The target is an antibiotic biosynthesis monooxygenase from Eubacteriales, possibly one domain of a longer protein: MITINVLLKVKAEKEQDYLAFLDDMVQKSRQDDGCLFYDHFRNVKHHNEYIIVENWADDESVEKHNQTTHLKTFLEKIPAYLEEEIVLKISRS
The starting binder is a nanobody, numbered here sequentially along the chain: DVQLQASGGGSVQAGGSLRLSCVASQNKIFRYGDGWYRQVPGSQRERVALILFGYPQYAGSVEGRFTISRDNAKNSIYLQMNNLKPEDSAVYYCRASYDEYYWGQGTQVTVSS

Predicted structure:
Amino acid sequence: MITINVLLKVKAEKEQDYLAFLDDMVQKSRQDDGCLFYDHFRNVKHHNEYIIVENWADDESVEKHNQTTHLKTFLEKIPAYLEEEIVLKISRS
Amino acid sequence: DVQLQASGGGSVQAGGSLRLSCVASQNKIFRYGDGWYRQVPGSQRERVALILFGYPQYAGSVEGRFTISRDNAKNSIYLQMNNLKPEDSAVYYCRASYDEYYWGQGTQVTVSS
């Protein structure tokens, strides 16, 4: 199992558009083959900070997800919403 | 144990080019969030370029001049640095993101006027 945590710090003035954008990507990603968990959460103490929590069956499933249109669109558009680069935390079990 | 070896640094005149290489000791290490950072003494490491889930992303200061690439058959990532400026002088570190972050030992780039 592959766990991917994506940490995001969002520009306050773009947060409404960001949330709508993320909802679409999350709904599509949950349907990707080998997706065991995919959801988006907000930091209760730092309101512009978010995390995407992902669990995948294996590396092959992640690689298929990486080829999808919804992930490609996310990676193209997400920098415009962020104050800084995303942070990845990856673990294998 | 995963080890990264960075190479290709050196001294060059402003406007010149260098190509950095980073080779991993094991295959399949470069997958999700691999790239290059740089550091000048007294400052934090800053991101230069990443291949994020297969898609290149660049710091604004290097976009259009630097190109990151990955060759999984050679267990390597590269940074092609064109039109170098004195401000690009730093130690360049490669990073892999497999199950934790792995860092290379760094390679010095010095750009003179």
């Amino acid at each position: 199992m592959i766990t991917i945590n994506v940490l995001l710090k969002v520009k306050a003035e773009k947060e409404q558009d960001y949330l709508a954008f993320l909802d679409d990507m999350v709904q599509k990603s949950r349907q990707d083959d080998g997706c065991l968990f995919y959801d988006h959460f907000r930091n209760v103490k730092h309101h512009n900070e978010y995390i995407i929590v992902e669990n995948w069956a294996d590396d092959e499933s992640v690689e298929k997800h990486n080829q999808t249109t919804h992930l490609k669109t996310f990676l193209e558009k997400i920098p415009a919403y962020l104050e800084e680069e995303i942070v990845l935390k990856i673990s294998r079990s | 144990d995963v080890q990264l070896q960075a190479s290709g640094g050196g001294s060059v005149q402003a406007g010149g080019s260098l190509r950095l290489s980073c080779v991993a000791s094991q295959n399949k290490i470069f997958r999700y969030g691999d790239g290059w950072y740089r550091q000048v003494p007294g400052s934090q490491r800053e991101r230069v370029a990443l291949i994020l889930f297969g898609y290149p992303q660049y710091a604004g200061s290097v976009e259009g001049r630097f190109t990151i690439s990955r060759d999984n058959a050679k267990n390597s990532i590269y940074l092609q640095m064109n039109n170098l400026k004195p401000e690009d002088s730093a130690v360049y570190y490669c990073r892999a993101s497999y199950d934790e972050y792995y860092w290379g030992q760094g390679t010095q780039v010095t750009v003179s006027s």
Everything below is computed, not measured: a structure prediction model supplies the poses, and its confidence in the interface is the basis for inferring what each sequence change does to binding.

Trial 1 makes two edits to the starting design, which is our first parent: asparagine in place of Tyr32 and valine in place of Tyr101. Tyr32 sits in the binder's first CDR loop, where it hydrogen-bonds to the target's Asp59 and packs against Val62 and Ile90. Tyr101, in the third CDR loop, hydrogen-bonds to the backbone of the target's Leu88. Asparagine at 32 with valine at 101 in the binder: likely a much poorer binder than the parent. The parent therefore stays as it is. The model no longer settles on a trustworthy placement, so there are no new contacts to interpret. Both edits remove an aromatic ring, which probably costs contact surface, but the trial can't say which loss matters more.

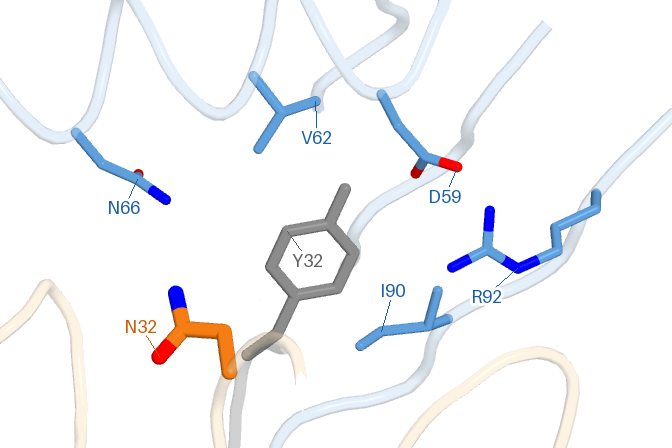
Asparagine in place of Tyr32, laid onto the earlier design's pose, with the old side chain in gray, the new one in orange and target residues including Asp59, Val62 and Ile90 in blue. In every panel, a dashed line is a polar contact in that particular model; the description keeps to bonds found in a majority of the models.

Trial 2 returns to the same parent with leucine in place of Tyr32 and serine in place of Tyr55. We have just met Tyr32 and its contacts with Asp59, Val62 and Ile90. Tyr55 belongs to the second CDR loop; its side chain hydrogen-bonds to the backbone of the target's Asn66 and packs on Lys72 and Leu75. Given these two edits, the variant is expected to fall short of the parent in binding the target, so the parent is kept. Leu32 now packs on the target's Ile4 and Ile90, but the hydrogen bond to Asp59 is gone. Ser55 makes only slight contact with Lys72 and Leu75, and the binder's Arg31 no longer packs on Asp59. Leucine is greasy but can't hydrogen-bond through its side chain, and serine is simply small. Either could plausibly contribute to the loss.

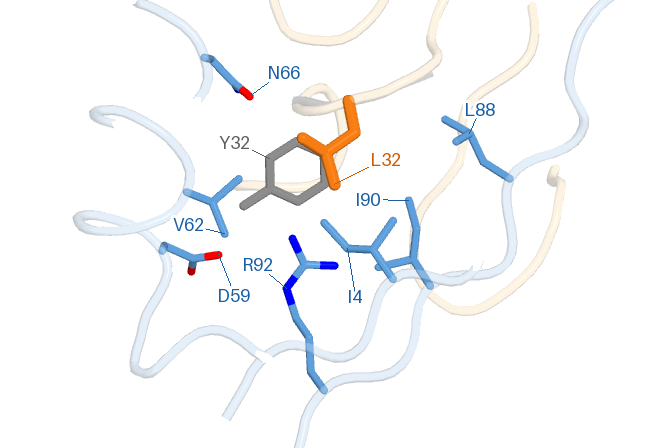
Leucine in place of Tyr32, shown with target residues including Ile4, Asp59, Val62 and Ile90.

Trial 3 is a single edit, valine in place of Phe53. This second-loop residue packs on four target residues at once: Ile4, Asn66, Leu75 and Leu88. Valine at this position leaves the binder a much weaker binder, by prediction, and the parent is unchanged. The interface is no longer placed with confidence, so we can't list what Val53 touches. Valine is hydrophobic too, but it is smaller and has no ring, so it probably fills less of this greasy patch.

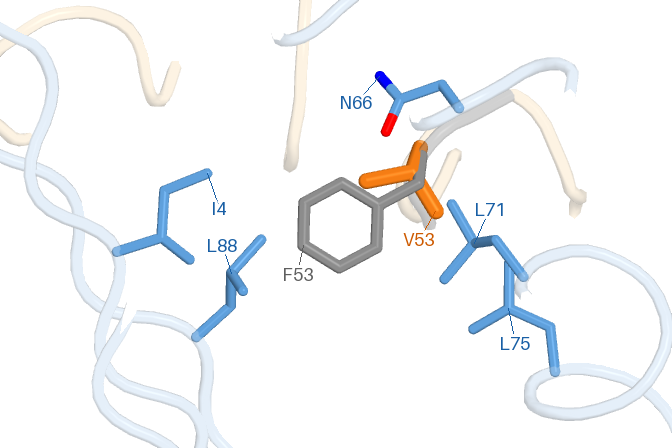
Valine in place of Phe53, shown with the target's Ile4, Asn66, Leu71, Leu75 and Leu88.

Trial 4 puts alanine in place of Ser97. Ser97 lies in the third CDR loop and makes only light contact with the target's Leu88 and Ile90. Computed alanine at 97 vs. the parent; predicted outcome positive for binding. This variant becomes the new parent, so Ala97 is carried forward. Ala97 touches the same two residues just as lightly, and elsewhere the salt bridge from the binder's Arg47 to the target's Glu85 disappears. The listed contacts therefore don't explain the gain. One modest possibility is that losing a polar hydroxyl suits a spot beside two hydrophobic side chains.

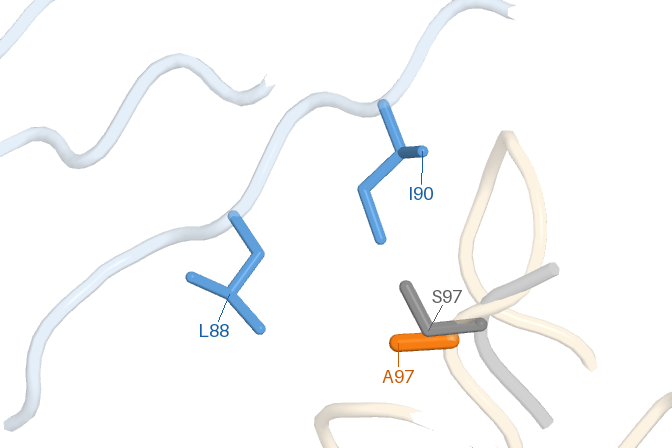
Alanine in place of Ser97, shown with the target's Leu88 and Ile90.

Trial 5 goes back to position 53, now in the Ala97 parent, with glycine in place of Phe53. In this parent the phenylalanine packs on the target's Ile4, Asn66, Leu71, Leu75 and Leu88. Here's my read on glycine at 53: probably a large loss in affinity. The parent stands. Gly53 only grazes Asn66, Leu71 and Leu75. A new salt bridge forms between the binder's Arg95 and the target's Glu85, but it evidently doesn't make up the difference. Glycine has no side chain to pack with, which is the likely reason.

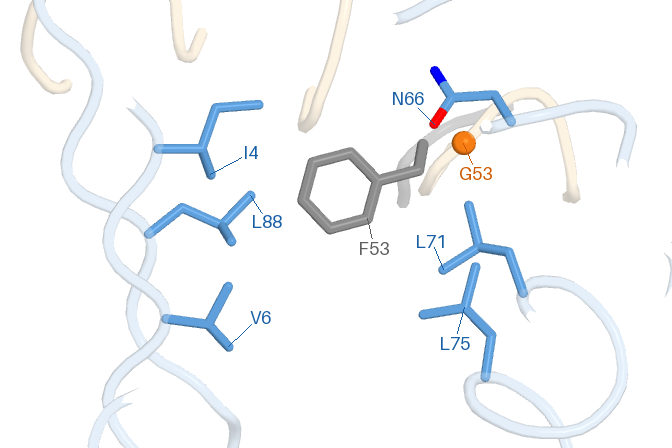
Glycine in place of Phe53, shown with target residues including Ile4, Leu71, Leu75 and Leu88.

Trial 6 pairs valine in place of Ala97 with phenylalanine in place of Tyr101. Ala97 brushes the target's Leu88 and Ile90, while Tyr101 hydrogen-bonds to the backbone of Leu88. This pair of edits in the binder is expected to lower affinity for the target, and the parent is retained. Val97 does pack on Ile90, and Arg47 regains its contact and salt bridge with Glu85. The backbone of the binder's Tyr98 also hydrogen-bonds to Arg92. Against that, Phe101 merely grazes Leu88, Tyr37 loses its hydrogen bond and packing with Glu85, and Gln57 loses its hydrogen bond to the backbone of Leu75. Phenylalanine lacks the hydroxyl that tyrosine uses for hydrogen bonding, which may matter here, though the valine could be at fault as well.

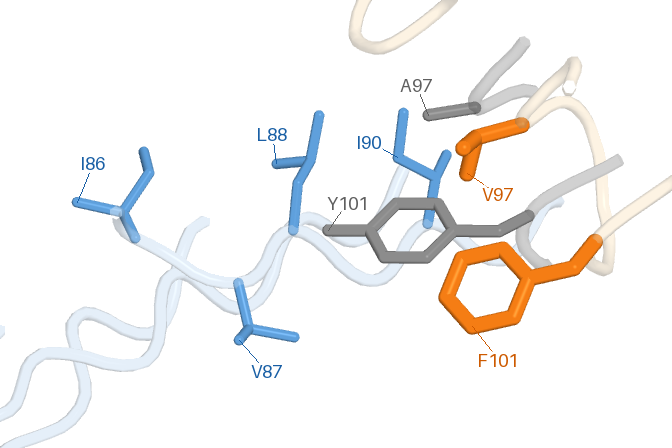
Phenylalanine in place of Tyr101 and valine in place of Ala97, shown with the target's Ile86, Val87, Leu88 and Ile90.

Trial 7 tests proline in place of Leu52. Leu52 is in the second CDR loop and packs on the target's Leu75 and Ile86. Proline at 52 in the binder: likely a much poorer binder than the parent. Nothing is carried forward. The model gives no dependable pose for Pro52, so its contacts stay unknown. Proline is smaller than leucine and stiffens the backbone, and either property could disturb this loop.

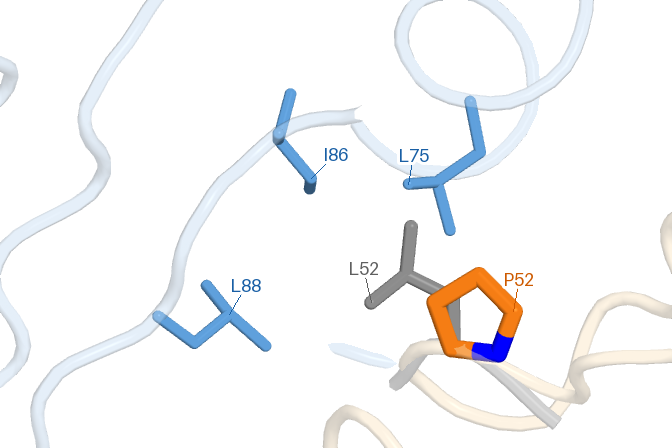
Proline in place of Leu52, shown with the target's Leu75, Ile86 and Leu88.

Trial 8 revisits position 32 with tryptophan in place of Tyr32. The tyrosine still hydrogen-bonds to the target's Asp59 and packs on Val62 and Ile90. Given this edit, the variant is expected to roughly equal the parent in binding the target, so the parent keeps its tyrosine. Trp32 reaches widely, packing on Ile2, Ile4, Asp59, Val62, Glu63, Ile90 and Arg92 and hydrogen-bonding to Glu63. Arg47 also regains its contact and salt bridge with Glu85. However, the binder's Arg31 loses its salt bridge with Glu63. A larger aromatic surface seems to be tolerated here, with the gains and losses perhaps cancelling out.

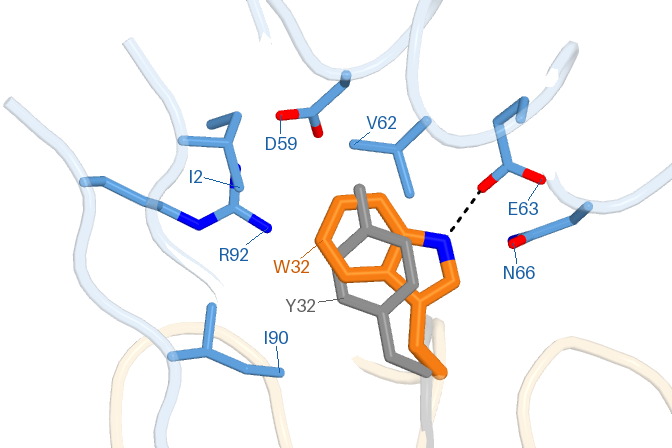
Tryptophan in place of Tyr32, shown with target residues including Ile2, Asp59, Glu63, Ile90 and Arg92.

Trial 9 combines isoleucine in place of Asp99 with phenylalanine in place of Tyr101. Asp99, in the third CDR loop, has only a light touch on the target's Ile90; Tyr101 makes its usual hydrogen bond to the backbone of Leu88. The double edit leaves the binder a much weaker binder, as modelled, and the parent remains. No reliable pose emerges for either new residue. The aspartate's charge and the tyrosine's hydroxyl are both lost, and the trial doesn't separate their effects.

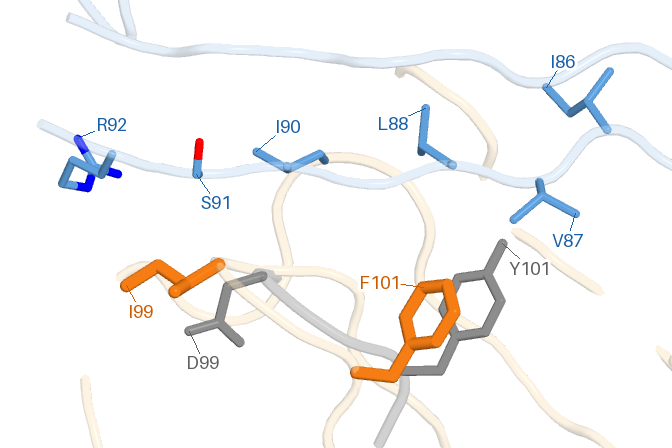
Phenylalanine in place of Tyr101 and isoleucine in place of Asp99, shown with target residues including Leu88, Ile90 and Arg92.

Trial 10 places tryptophan in place of Tyr55. In the current parent, Tyr55 packs on the target's Lys72, Leu75 and Glu76. Computed tryptophan at 55 vs. the parent; predicted outcome about flat for binding. The parent is not replaced. Trp55 packs on Lys72 and Leu75 and hydrogen-bonds to the backbone of Asn66. Elsewhere, Arg47 again contacts and salt-bridges Glu85, and the backbone of Tyr98 hydrogen-bonds to Arg92. One large aromatic ring appears to do about as well as another here, and the extra contacts bring no clear predicted benefit.

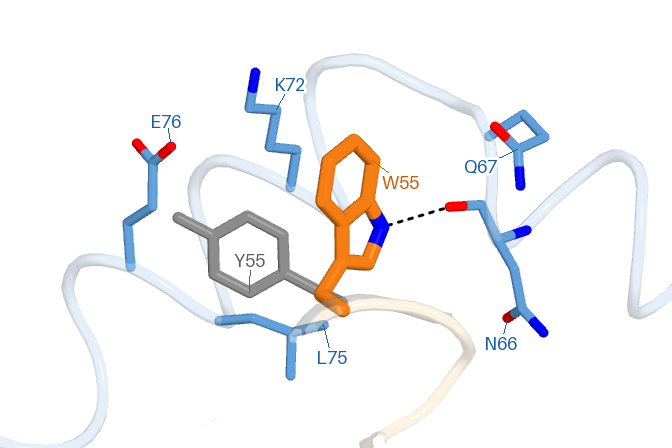
Tryptophan in place of Tyr55, shown with the target's Asn66, Gln67, Lys72, Leu75 and Glu76.

Trial 11 puts serine in place of Arg31. This first-loop arginine packs on the target's Asp59 and forms salt bridges with Asp59 and Glu63, but it also sits close to Arg92, which carries the same positive charge. Here's my read on serine at 31: probably a large gain in affinity. The variant becomes the parent, now carrying Ser31 and Ala97. Ser31 itself only skims Ile90 and Arg92. In the third loop, though, Tyr98 and Asp99 both gain backbone-to-backbone hydrogen bonds with the target's Ile90. Some contacts go: Phe53 with Ile4, Tyr98 with Arg92, and Gln57 with the backbone of Leu75. Relief from the repulsion near Arg92 may outweigh the lost salt bridges, but that is an inference.

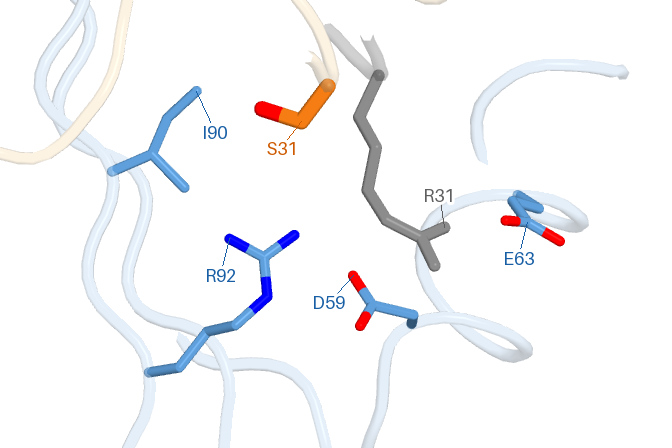
Serine in place of Arg31, shown with the target's Asp59, Glu63, Ile90 and Arg92.

Trial 12 tries isoleucine in place of Phe53. In the new parent, Phe53 packs on the target's Asn66, Leu71, Leu75 and Leu88. Isoleucine at 53 in the binder is expected to lower affinity for the target sharply, so Phe53 stays. Once more the pose can't be trusted, and no replacement contacts can be read. Isoleucine is bulkier than valine and fully hydrophobic, yet it lacks an aromatic ring. Set beside the valine and glycine trials, this suggests that greasiness alone isn't enough at 53.

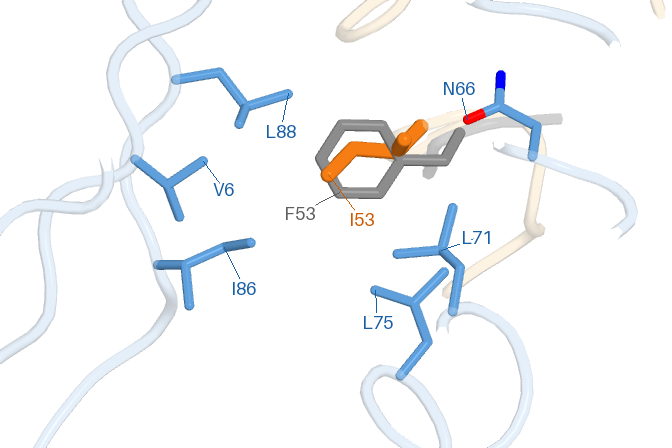
Isoleucine in place of Phe53, shown with target residues including Asn66, Leu71, Leu75 and Leu88.

Trial 13 makes two edits, tryptophan in place of Tyr32 and arginine in place of Tyr98. Tyr32 hydrogen-bonds to the target's Asp59 and packs on Val62 and Ile90. Tyr98 contributes its backbone-to-backbone hydrogen bond with Ile90. Tryptophan at 32 with arginine at 98 in the binder: likely a better binder than the parent. Both edits are carried forward, alongside Ser31 and Ala97. Trp32 packs on Ile2, Asp59, Val62 and Ile90 and hydrogen-bonds to Glu63, while Arg98 keeps the backbone bond to Ile90. Ser31 now packs on Ile90 and Tyr55 on Leu71, although the binder's Lys28 comes near the like-charged Arg92. Tryptophan's broad aromatic surface may help, but the same edit was neutral in the earlier parent that still had Arg31. The gain can't be assigned to either edit.

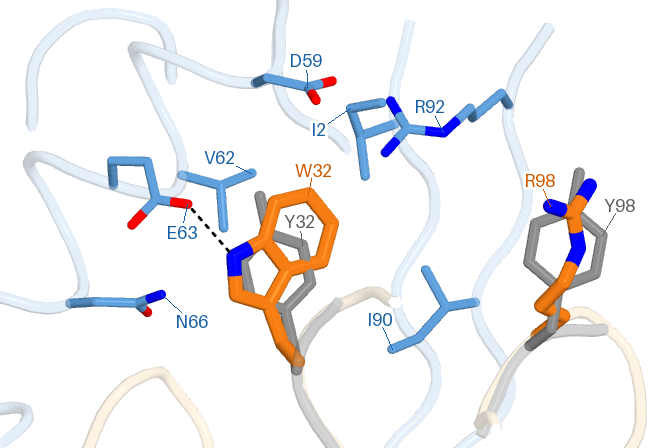
Tryptophan in place of Tyr32 and arginine in place of Tyr98, shown with target residues including Ile2, Asp59, Glu63 and Ile90.

Trial 14 tests lysine in place of Trp32. The tryptophan it removes packs on the target's Ile2, Asp59, Val62 and Ile90 and hydrogen-bonds to Glu63. Given this edit, the variant is expected to fall far short of the parent in binding the target, and Trp32 is kept. The model can't place the lysine convincingly. On paper a positive charge might suit Asp59 and Glu63, but lysine has no ring to cover the neighbouring hydrophobic residues, which is probably the greater cost.

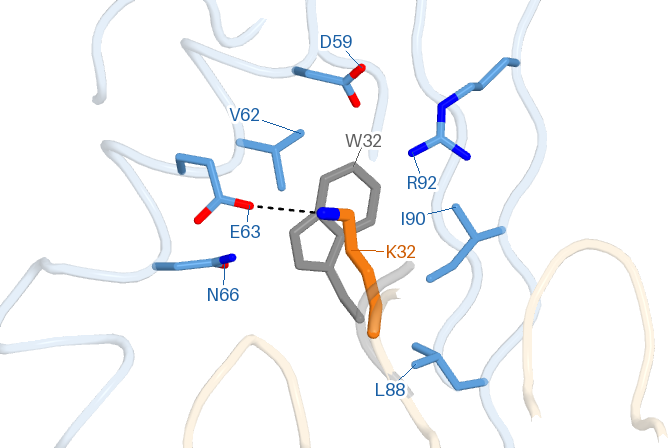
Lysine in place of Trp32, shown with target residues including Asp59, Val62, Glu63 and Ile90.

Trial 15 brings isoleucine in place of Lys28 and lysine in place of Tyr55. Lys28, in the first CDR loop, salt-bridges the target's Asp59 and packs on Arg92 despite the like charge. Tyr55 hydrogen-bonds to the backbone of Asn66 and packs on Asn66, Leu71, Lys72 and Leu75. The pair leaves the binder a much weaker binder, according to the model, and the parent holds. No firm pose is available. Isoleucine can't form a salt bridge with Asp59, and a lysine at 55 would bring positive charge towards the target's Lys72. Either effect could contribute.

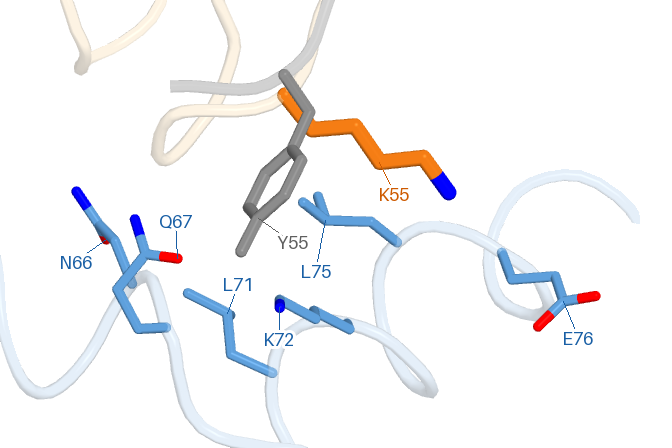
Lysine in place of Tyr55, shown with target residues including Asn66, Leu71, Lys72 and Leu75.

Trial 16 joins phenylalanine in place of Leu50 with valine in place of Arg98. Leu50, in the second CDR loop, makes slight contact with the target's Glu85, and Arg98 holds its backbone-to-backbone hydrogen bond with Ile90. Computed phenylalanine at 50 and valine at 98 vs. the parent; predicted outcome strongly negative for binding. The parent is unchanged. Phe50 finds no lasting contact with the target. Val98 packs on Arg92 but loses the backbone bond to Ile90. Lys28, Trp32 and Arg47 pick up contacts with Arg92, Glu63 and Glu85 respectively, while Ser31 loses Ile90, Tyr37 its hydrogen bond to Glu85, and Tyr55 its packing on Leu71. Phenylalanine's extra bulk may not fit at 50, but the two edits can't be told apart.

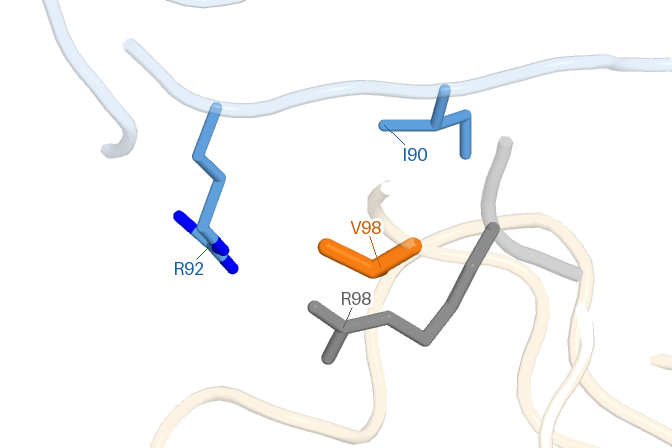
Valine in place of Arg98, shown with the target's Ile90 and Arg92.

The best design overall is the one from trial 13, predicted to bind far better than the starting nanobody. It carries Ser31, Trp32, Ala97 and Arg98: DVQLQASGGGSVQAGGSLRLSCVASQNKIFSWGDGWYRQVPGSQRERVALILFGYPQYAGSVEGRFTISRDNAKNSIYLQMNNLKPEDSAVYYCRAARDEYYWGQGTQVTVSS

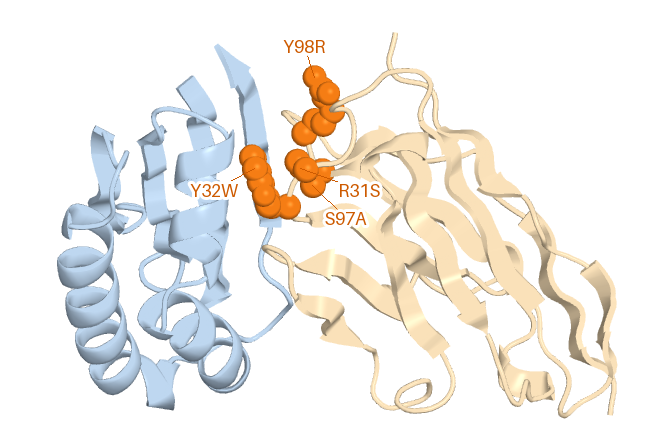
The whole final complex, with the target in pale blue, the binder in pale orange and the side chains that differ from the start as orange spheres.

What, then, do the predictions favor against this target? First, an aromatic anchor at binder position 53, facing the target's Leu71, Leu75 and Leu88. Valine, glycine and isoleucine each fail there on their own, so keep phenylalanine. Leu52 beside it packs on Leu75 and Ile86, and proline is one replacement to avoid.

Second, keep a large aromatic at 32, where Asp59 and Glu63 lie close to Val62 and Ile90. Tyrosine and tryptophan both serve, while lysine alone does badly. Asparagine and leucine also appear in poorer variants, but only alongside other edits. Position 55 likewise accepts tyrosine or tryptophan; serine and lysine look doubtful there, again from paired edits.

Third, mind the charges. Serine is favored over arginine at 31, near the target's Arg92. Lys28, by contrast, is worth keeping for its salt bridge with Asp59, though its replacement was never tested alone.

Finally, let the third loop run along the target's strand. The backbones of 98 and 99 pair with Ile90, and Tyr101 hydrogen-bonds to the backbone of Leu88. Every variant lacking Tyr101 is predicted to be worse, but each carries a second edit, so treat that as a strong hint, not proof. Small alanine is favored at 97, for reasons the contacts don't reveal, and arginine at 98 is supported only in company with Trp32.